The starting design is a 63-residue, three-helix minibinder that lies against a helical face of its target, a rubrerythrin diiron-binding domain-containing protein from Erysipelotrichales.

Starting design: MSFDEFDREIMRKFVEKVLKNYPDNPEKIAENLKGIISDEEIEEEAKEFFRSFLKALEEELAQ

Target: MNREQLQSYIYTEKLLAQLYRQAAAMATLQSERQVLLAFARDAEQNANYLNHFYREEFGTNFDPMIPEGNIQGTYRDLLNEIQKQELASYLELRKLTYNQGNIELRETIRAITDVKLGHILTLLAIVTNMNTPGEERTQKFFK

Backbone model:
Amino acid sequence: MNREQLQSYIYTEKLLAQLYRQAAAMATLQSERQVLLAFARDAEQNANYLNHFYREEFGTNFDPMIPEGNIQGTYRDLLNEIQKQELASYLELRKLTYNQGNIELRETIRAITDVKLGHILTLLAIVTNMNTPGEERTQKFFK
Amino acid sequence: MSFDEFDREIMRKFVEKVLKNYPDNPEKIAENLKGIISDEEIEEEAKEFFRSFLKALEEELAQ
């Protein structure tokens, strides 16, 4: 894994943490809010795990500026955007484990990808429950 | 190194966990997945992931 790849993965986890916090602020159900806040914490921890390897290789942390909540749209739009970001990152990280000679890094990436898969499936369940009868659907993504 | 070949068992385990924690009307989850897979704006690699999840979910529901 080169420097630019590791920076990209660290940035992505920090961005996801912020998007999850934004989604939690939009959630009307307490159970969904608490789950999304937990996922924000997971993403920060994933960034911290990756920064451990970045610091060992390059001598410093990568601490990029993450712009505050500029995602326009509904709660559902934001959850779908987070899901796309999570899945794209999951698939890239998964491919790296096959050729990673550093065992500690490989196991860290595997742990991160397990967390991200759980997030993806949970987001799918949350969005699916929004389509329960008795609620109006205004989102075009699923029509 | 297709997603289907290496992730099928892991996908089944996650389907079981999701259904245990979100048991209300799993057929709606399957319908939502079919909508996502048909959406031209969704990236093909993401569709492959959701196809694998749909297959694992349908196998679990058929039991």

The binder's first and third helices cover a hydrophobic patch that includes target Leu87, Leu117 and Leu121, while its second helix meets target Leu124 and Thr128. At one edge, binder Asp7 and Glu45 form salt bridges with target Arg94 and Lys95, respectively. All structures and binding effects here are computed, not measured, and may be mistaken. Each trial alters the template, meaning the best design so far.

## Trial 1: K28Q and F50I

Binder Lys28, in helix 2, only grazes target Thr128, Asn131, Thr132 and Pro133, while Phe50, in helix 3, rests against target Leu87. With K28Q and F50I, computed binding goes down. The variant cannot be placed reliably, so its contacts offer no explanation, and either substitution could be responsible.

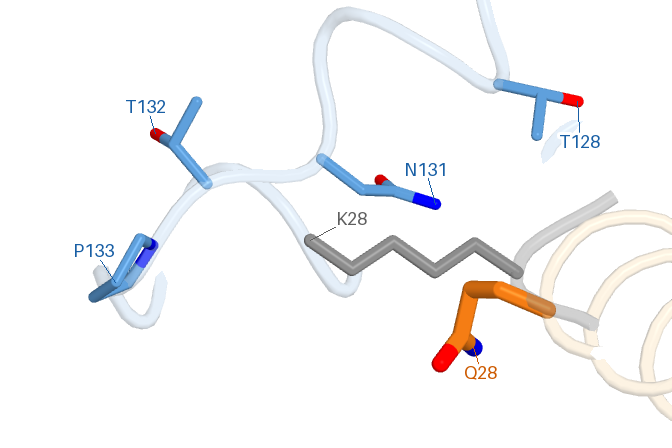
K28Q, with the old side chain in gray, the new one in orange, and target Thr128, Asn131, Thr132 and Pro133 in blue. Only one of the repeated predictions is pictured each time, with dashes for its possible hydrogen bonds; the description keeps to bonds found in a majority of the models.

## Trial 2: E45L and F49A

Both substitutions fall in binder helix 3. Glu45 touches target Leu91 and pairs with Lys95, and Phe49 lies against target Leu87, Leu117 and Ile120. By the model, the variant is less likely to bind, and its position is uncertain. Leucine cannot form a salt bridge and alanine fills little of a ring's space, so either loss may matter.

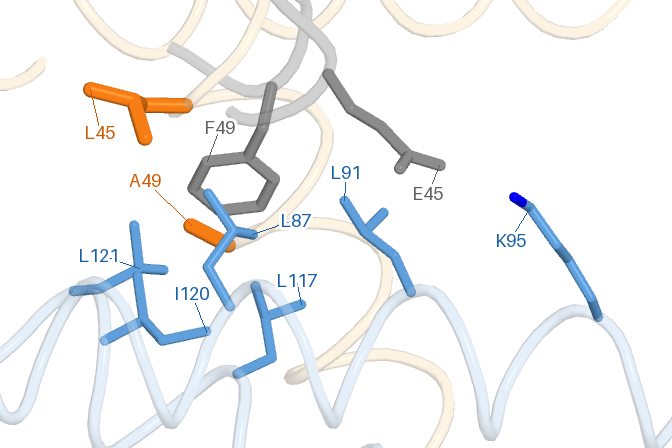
F49A and E45L, laid onto the template's pose, with target Leu87, Leu91, Lys95, Leu117, Ile120 and Leu121.

## Trial 3: F6R and F14H

In binder helix 1, F6R replaces a ring with no lasting target contact, and F14H replaces one that leans on target Leu117 and Leu121. Computed binding goes up sharply, and the pair enters the template.

Arg6 forms salt bridges with target Glu107 and Asp114, although it also lies against the like-charged Arg110. His14 sits over target Gly118, and binder Met1 gains contact with target Tyr90, Leu91 and Arg94. The new charge pairing plausibly helps, as may a smaller, polar ring where glycine leaves the backbone exposed, but the two effects are not separated.

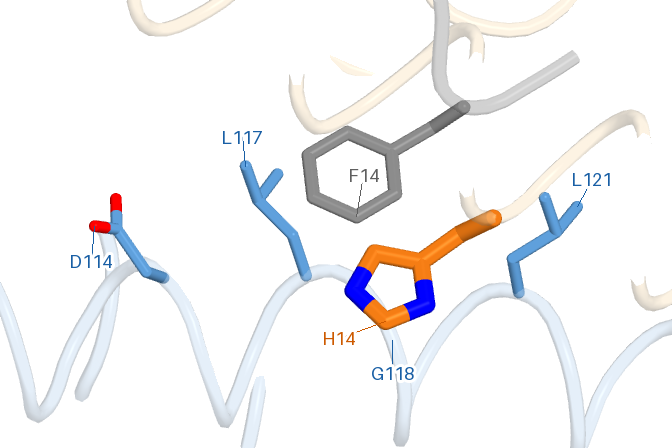
F14H with target Asp114, Leu117, Gly118 and Leu121.

## Trial 4: R6N and V18K

R6N removes the arginine that bridges target Glu107 and Asp114. Further along helix 1, V18K replaces a valine touching target Ala125. The model finds this variant far less likely to bind. Asn6 merely brushes target Arg110, while Lys18 hydrogen-bonds to target Thr122 and reaches Phe141. The lost salt bridges are a likely cause, though the lysine may carry its own cost.

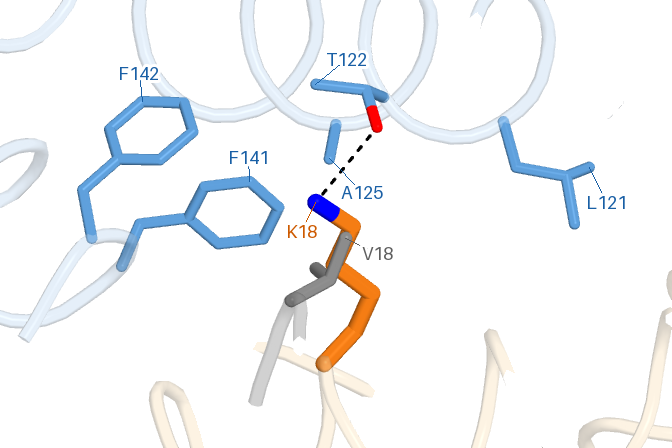
V18K with target Leu121, Thr122, Ala125, Phe141 and Phe142.

## Trial 5: E45F and F53H

In helix 3, E45F replaces the glutamate that meets target Leu91 and Lys95, and F53H replaces a ring resting on target Leu121. Computed binding falls steeply, and no dependable placement emerges. Removing a charge partner and bringing a polar ring to a hydrophobic patch could each contribute.

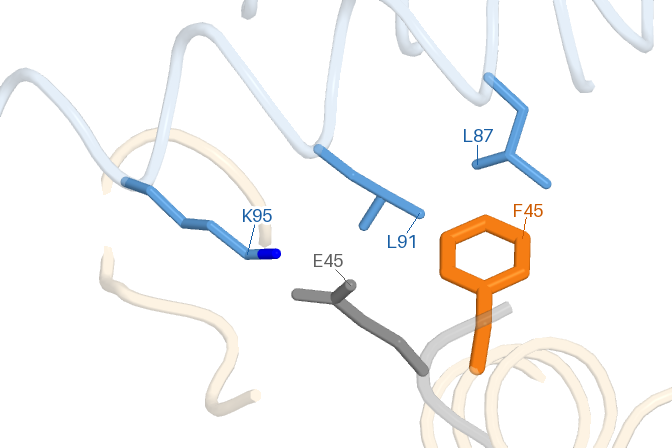
E45F, laid onto the template's pose, with target Leu87, Leu91 and Lys95.

## Trial 6: M11Y and G35K

Binder Met11, in helix 1, touches target Leu117, whereas Gly35, in helix 2, has no consistent partner. Together, M11Y and G35K lower computed binding. Tyr11 still meets Leu117 and Lys35 finds no partner. Binder His14 gains a hydrogen bond to the target backbone, but Met1 loses target Tyr90 and Leu91. These mixed changes give no clear cause.

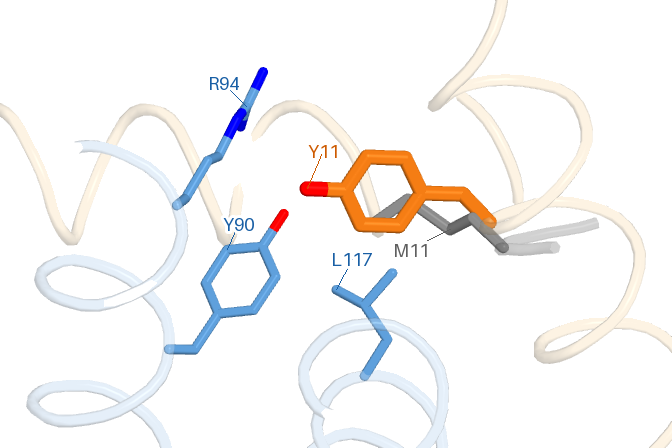
M11Y with target Tyr90, Arg94 and Leu117.

## Trial 7: V18E

V18E puts an acid in place of the helix 1 valine beside target Ala125. Computed binding stays about level, and the template keeps valine. Glu18 retains the Ala125 contact while nearby contacts shuffle. The position seems to tolerate a negative charge, perhaps because the carboxylate can reach water. That does not establish whether the lysine of trial 4 is harmless.

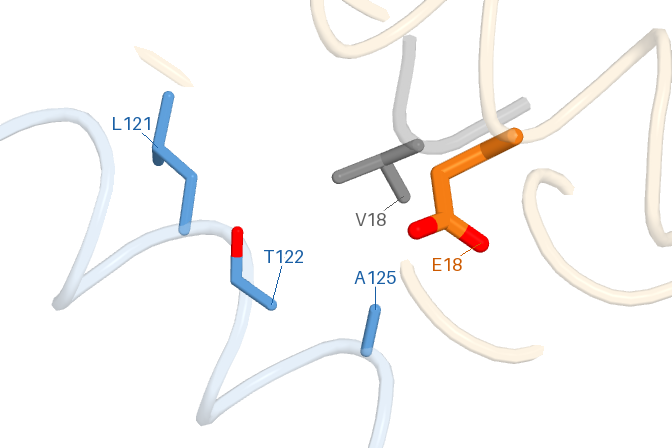
V18E with target Leu121, Thr122 and Ala125.

## Trial 8: F3L

Phe3, in the binder's opening loop, makes only glancing contact with target Tyr90. F3L makes the design more likely to bind, by the model, and is carried forward.

Leu3 itself just skims target Tyr90 and Arg94. Elsewhere, binder His14 gains contact with target Leu117 and a hydrogen bond to the Asp114 backbone, though binder Arg6 loses its bridge to Glu107. The benefit may be indirect, with a smaller side chain letting helix 1 settle differently.

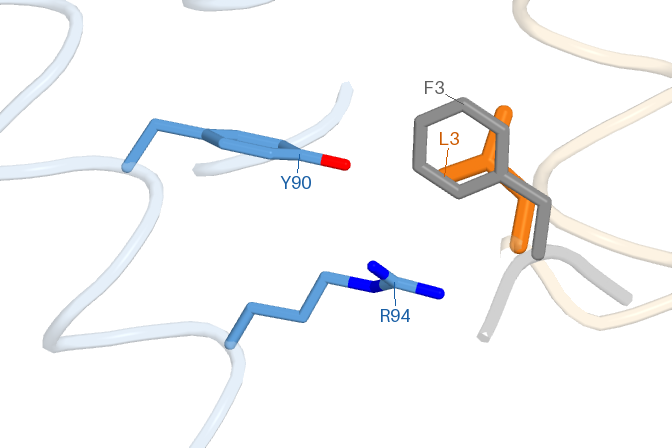
F3L with target Tyr90 and Arg94.

## Trial 9: Y22T

Binder Tyr22, in the loop after helix 1, spans target Thr122, Ala125 and Ile126. Computed binding drops with Y22T. Thr22 touches target Phe141 instead, and binder His14 and Val18 lose contacts too. Threonine is probably too short to cover the stretch of helix that the aromatic ring does.

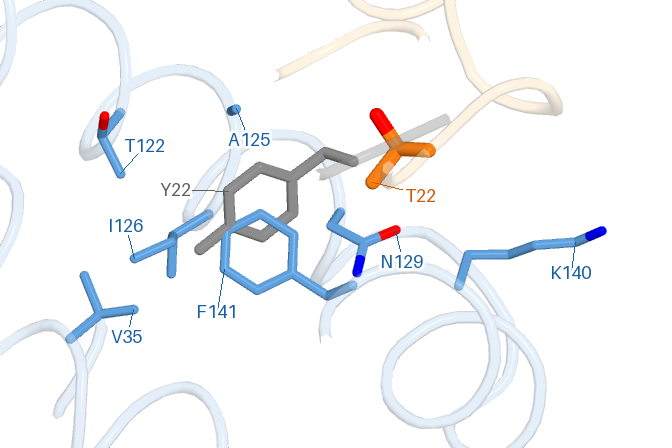
Y22T with target residues including Thr122, Ala125, Ile126, Asn129 and Phe141.

## Trial 10: K13R and A46I

K13R changes a helix 1 lysine that has no regular target contact, and A46I enlarges a helix 3 alanine touching target Phe142. Computed binding rises, so both substitutions join the template.

Arg13 forms a salt bridge with target Asp114, which gains a hydrogen bond from binder His14 but loses its bridge to Arg6. Ile46 keeps Phe142 and adds target Leu87. Fuller hydrophobic packing, the rearranged polar network or both could explain the gain.

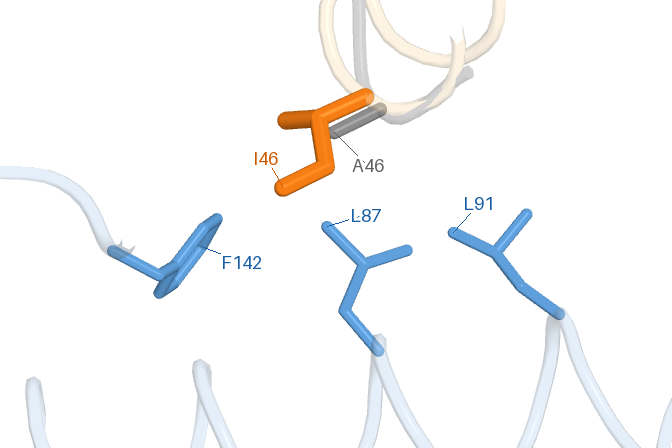
A46I with target Leu87, Leu91 and Phe142.

## Trial 11: E41L and E45Y

Binder Glu41, in the loop before helix 3, lightly touches target Lys143, and Glu45 still engages target Leu91 and Lys95. With E41L and E45Y, the design is much less likely to bind, by the model. Leu41 has no stable partner, and Tyr45 keeps Leu91 without the salt bridge. Every variant lacking Glu45 fares worse, which suggests that its charge matters, although each also carries another substitution.

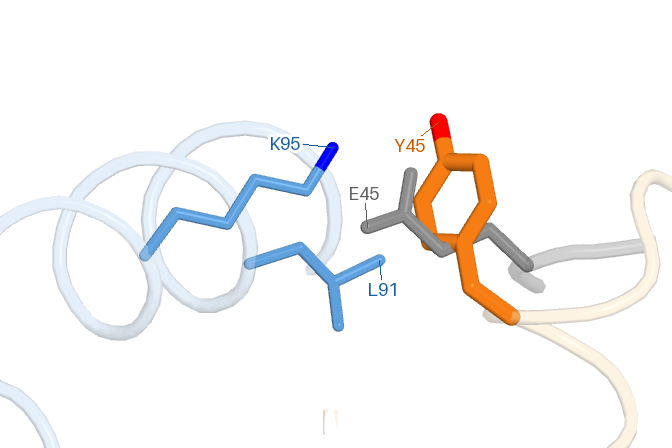
E45Y with target Leu91 and Lys95.

## Trial 12: F49I

Binder Phe49 now reaches from helix 3 to target Leu87, Tyr90, Leu117, Ile120 and Leu121, and F49I swaps its ring for a smaller, branched side chain. Computed binding goes up, and the variant becomes the template.

Ile49 meets target Tyr90 and Leu91. Elsewhere, binder Ser2 gains a backbone hydrogen bond to target Tyr98, and binder Asp4 and Arg6 gain salt bridges to target Arg94 and Asp114, respectively. Isoleucine may let the binder reseat while supplying hydrophobic bulk that the alanine of trial 2 lacks. A residue with many contacts can still be worth changing.

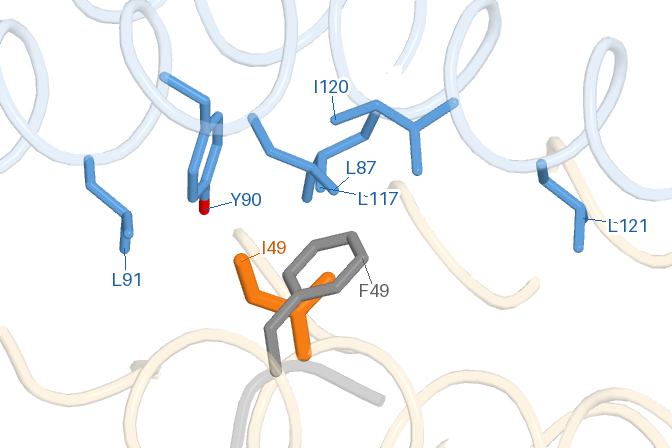
F49I with target Leu87, Tyr90, Leu91, Leu117, Ile120 and Leu121.

## Trial 13: M1E and V15T

Met1, at the binder's tip, lies against target Tyr90, Leu91, Arg94 and Lys95, and Val15, in helix 1, touches target Leu121. M1E and V15T leave computed binding essentially unchanged, and neither is kept. Glu1 holds no contact, Thr15 only grazes Leu121, and the opening loop loses polar bonds. New links from binder Arg13 and His14 to target Asp114 may compensate.

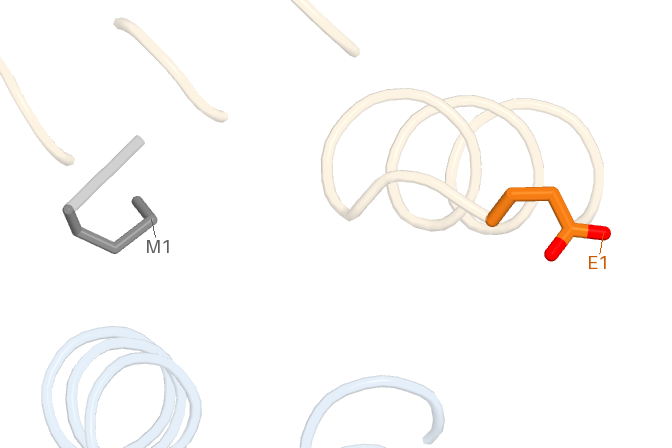
M1E, with the old binder laid onto the new pose and no target residue near enough to draw.

## Trial 14: M1E and H14L

M1E again replaces the methionine beside target Tyr90 and its neighbours, this time with H14L. Binder His14 touches target Leu117 and Gly118 and hydrogen-bonds to the backbone of Asp114 and Gly118. The model rates the variant less likely to bind. Glu1 is again unengaged, and Leu14 preserves the packing but cannot make the hydrogen bonds. Since M1E is tolerated in trial 13, losing those bonds is the likelier cause.

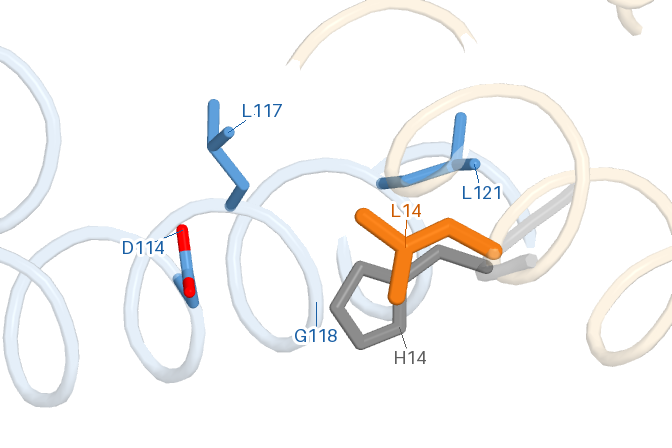
H14L with target Asp114, Leu117, Gly118 and Leu121.

## Trial 15: M11I

M11I exchanges the flexible helix 1 methionine on target Leu117 for a branched side chain. Computed binding declines. Ile11 still touches Leu117, but binder His14 loses that residue and its hydrogen bonds to the target backbone. Methionine may fit this spot more easily than either isoleucine or the tyrosine of trial 6.

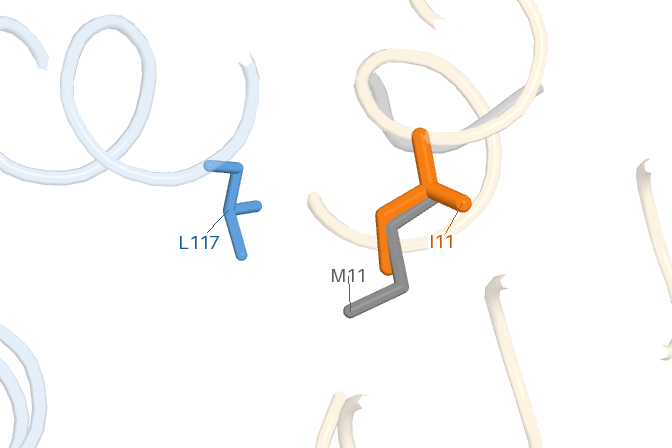
M11I with target Leu117.

## Trial 16: F50W

F50W enlarges the helix 3 ring that rests on target Leu87 and Ile120. The result is less likely to bind, by the model. Trp50 keeps those neighbours and adds target Gln83 and Leu124, yet binder Ser2 and Asp4 lose their bonds to target Tyr98 and Arg94. The larger ring may shift the binder, gaining local contact at a distant cost.

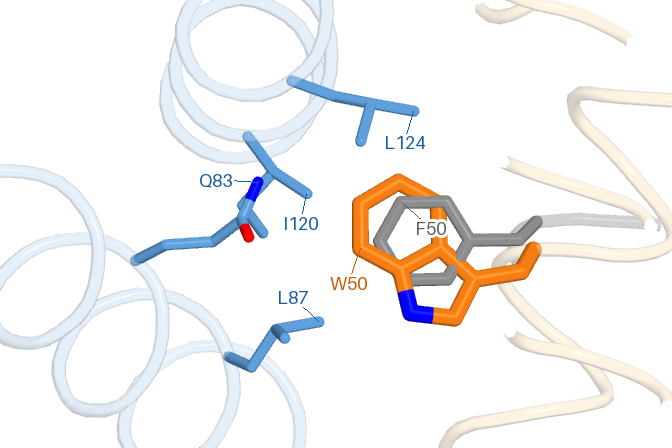
F50W with target Gln83, Leu87, Ile120 and Leu124.

## The resulting design

The best design overall comes from trial 12 and carries F3L, F6R, K13R, F14H, A46I and F49I. Its computed binding is far above that of the start, and its interface is predicted with confidence.

Final design: MSLDERDREIMRRHVEKVLKNYPDNPEKIAENLKGIISDEEIEEEIKEIFRSFLKALEEELAQ

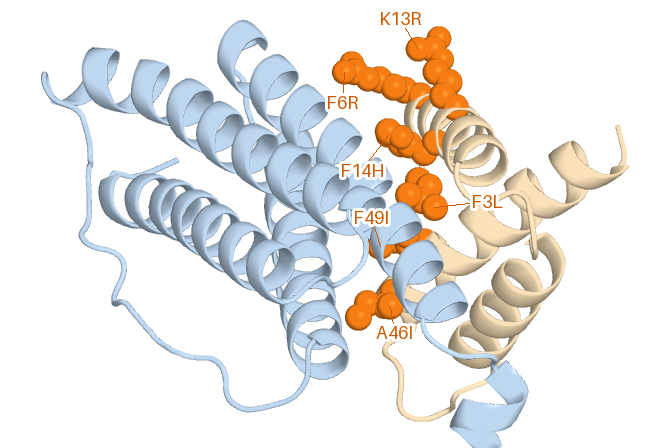
The whole final complex, with the target in pale blue, the binder in pale orange and the side chains that differ from the start as orange spheres.

The predictions favor well-fitted hydrophobic side chains over the target's leucine-rich face: methionine at binder position 11, isoleucine at 46 and 49, and phenylalanine at 50 and 53. In the loops, they prefer tyrosine at 22, against target Ala125 and Ile126, and leucine at 3.

Around that core, they favor binder Arg6 near target Glu107 and Asp114, binder His14 bonding to the target backbone around Gly118, and binder Glu45 opposite target Lys95. Support for these, and for positions 13, 46 and 53, comes from paired substitutions and is less certain. Binder Asp4 and Asp7 pair with target Arg94 and Arg110 but remain untested.

By the model, the changes to avoid are removing those polar partners at 6, 14 and 45, shortening Tyr22, placing a branched residue at 11 and enlarging Phe50. Extra contact at one position seems to help only when the rest of the interface can accommodate it.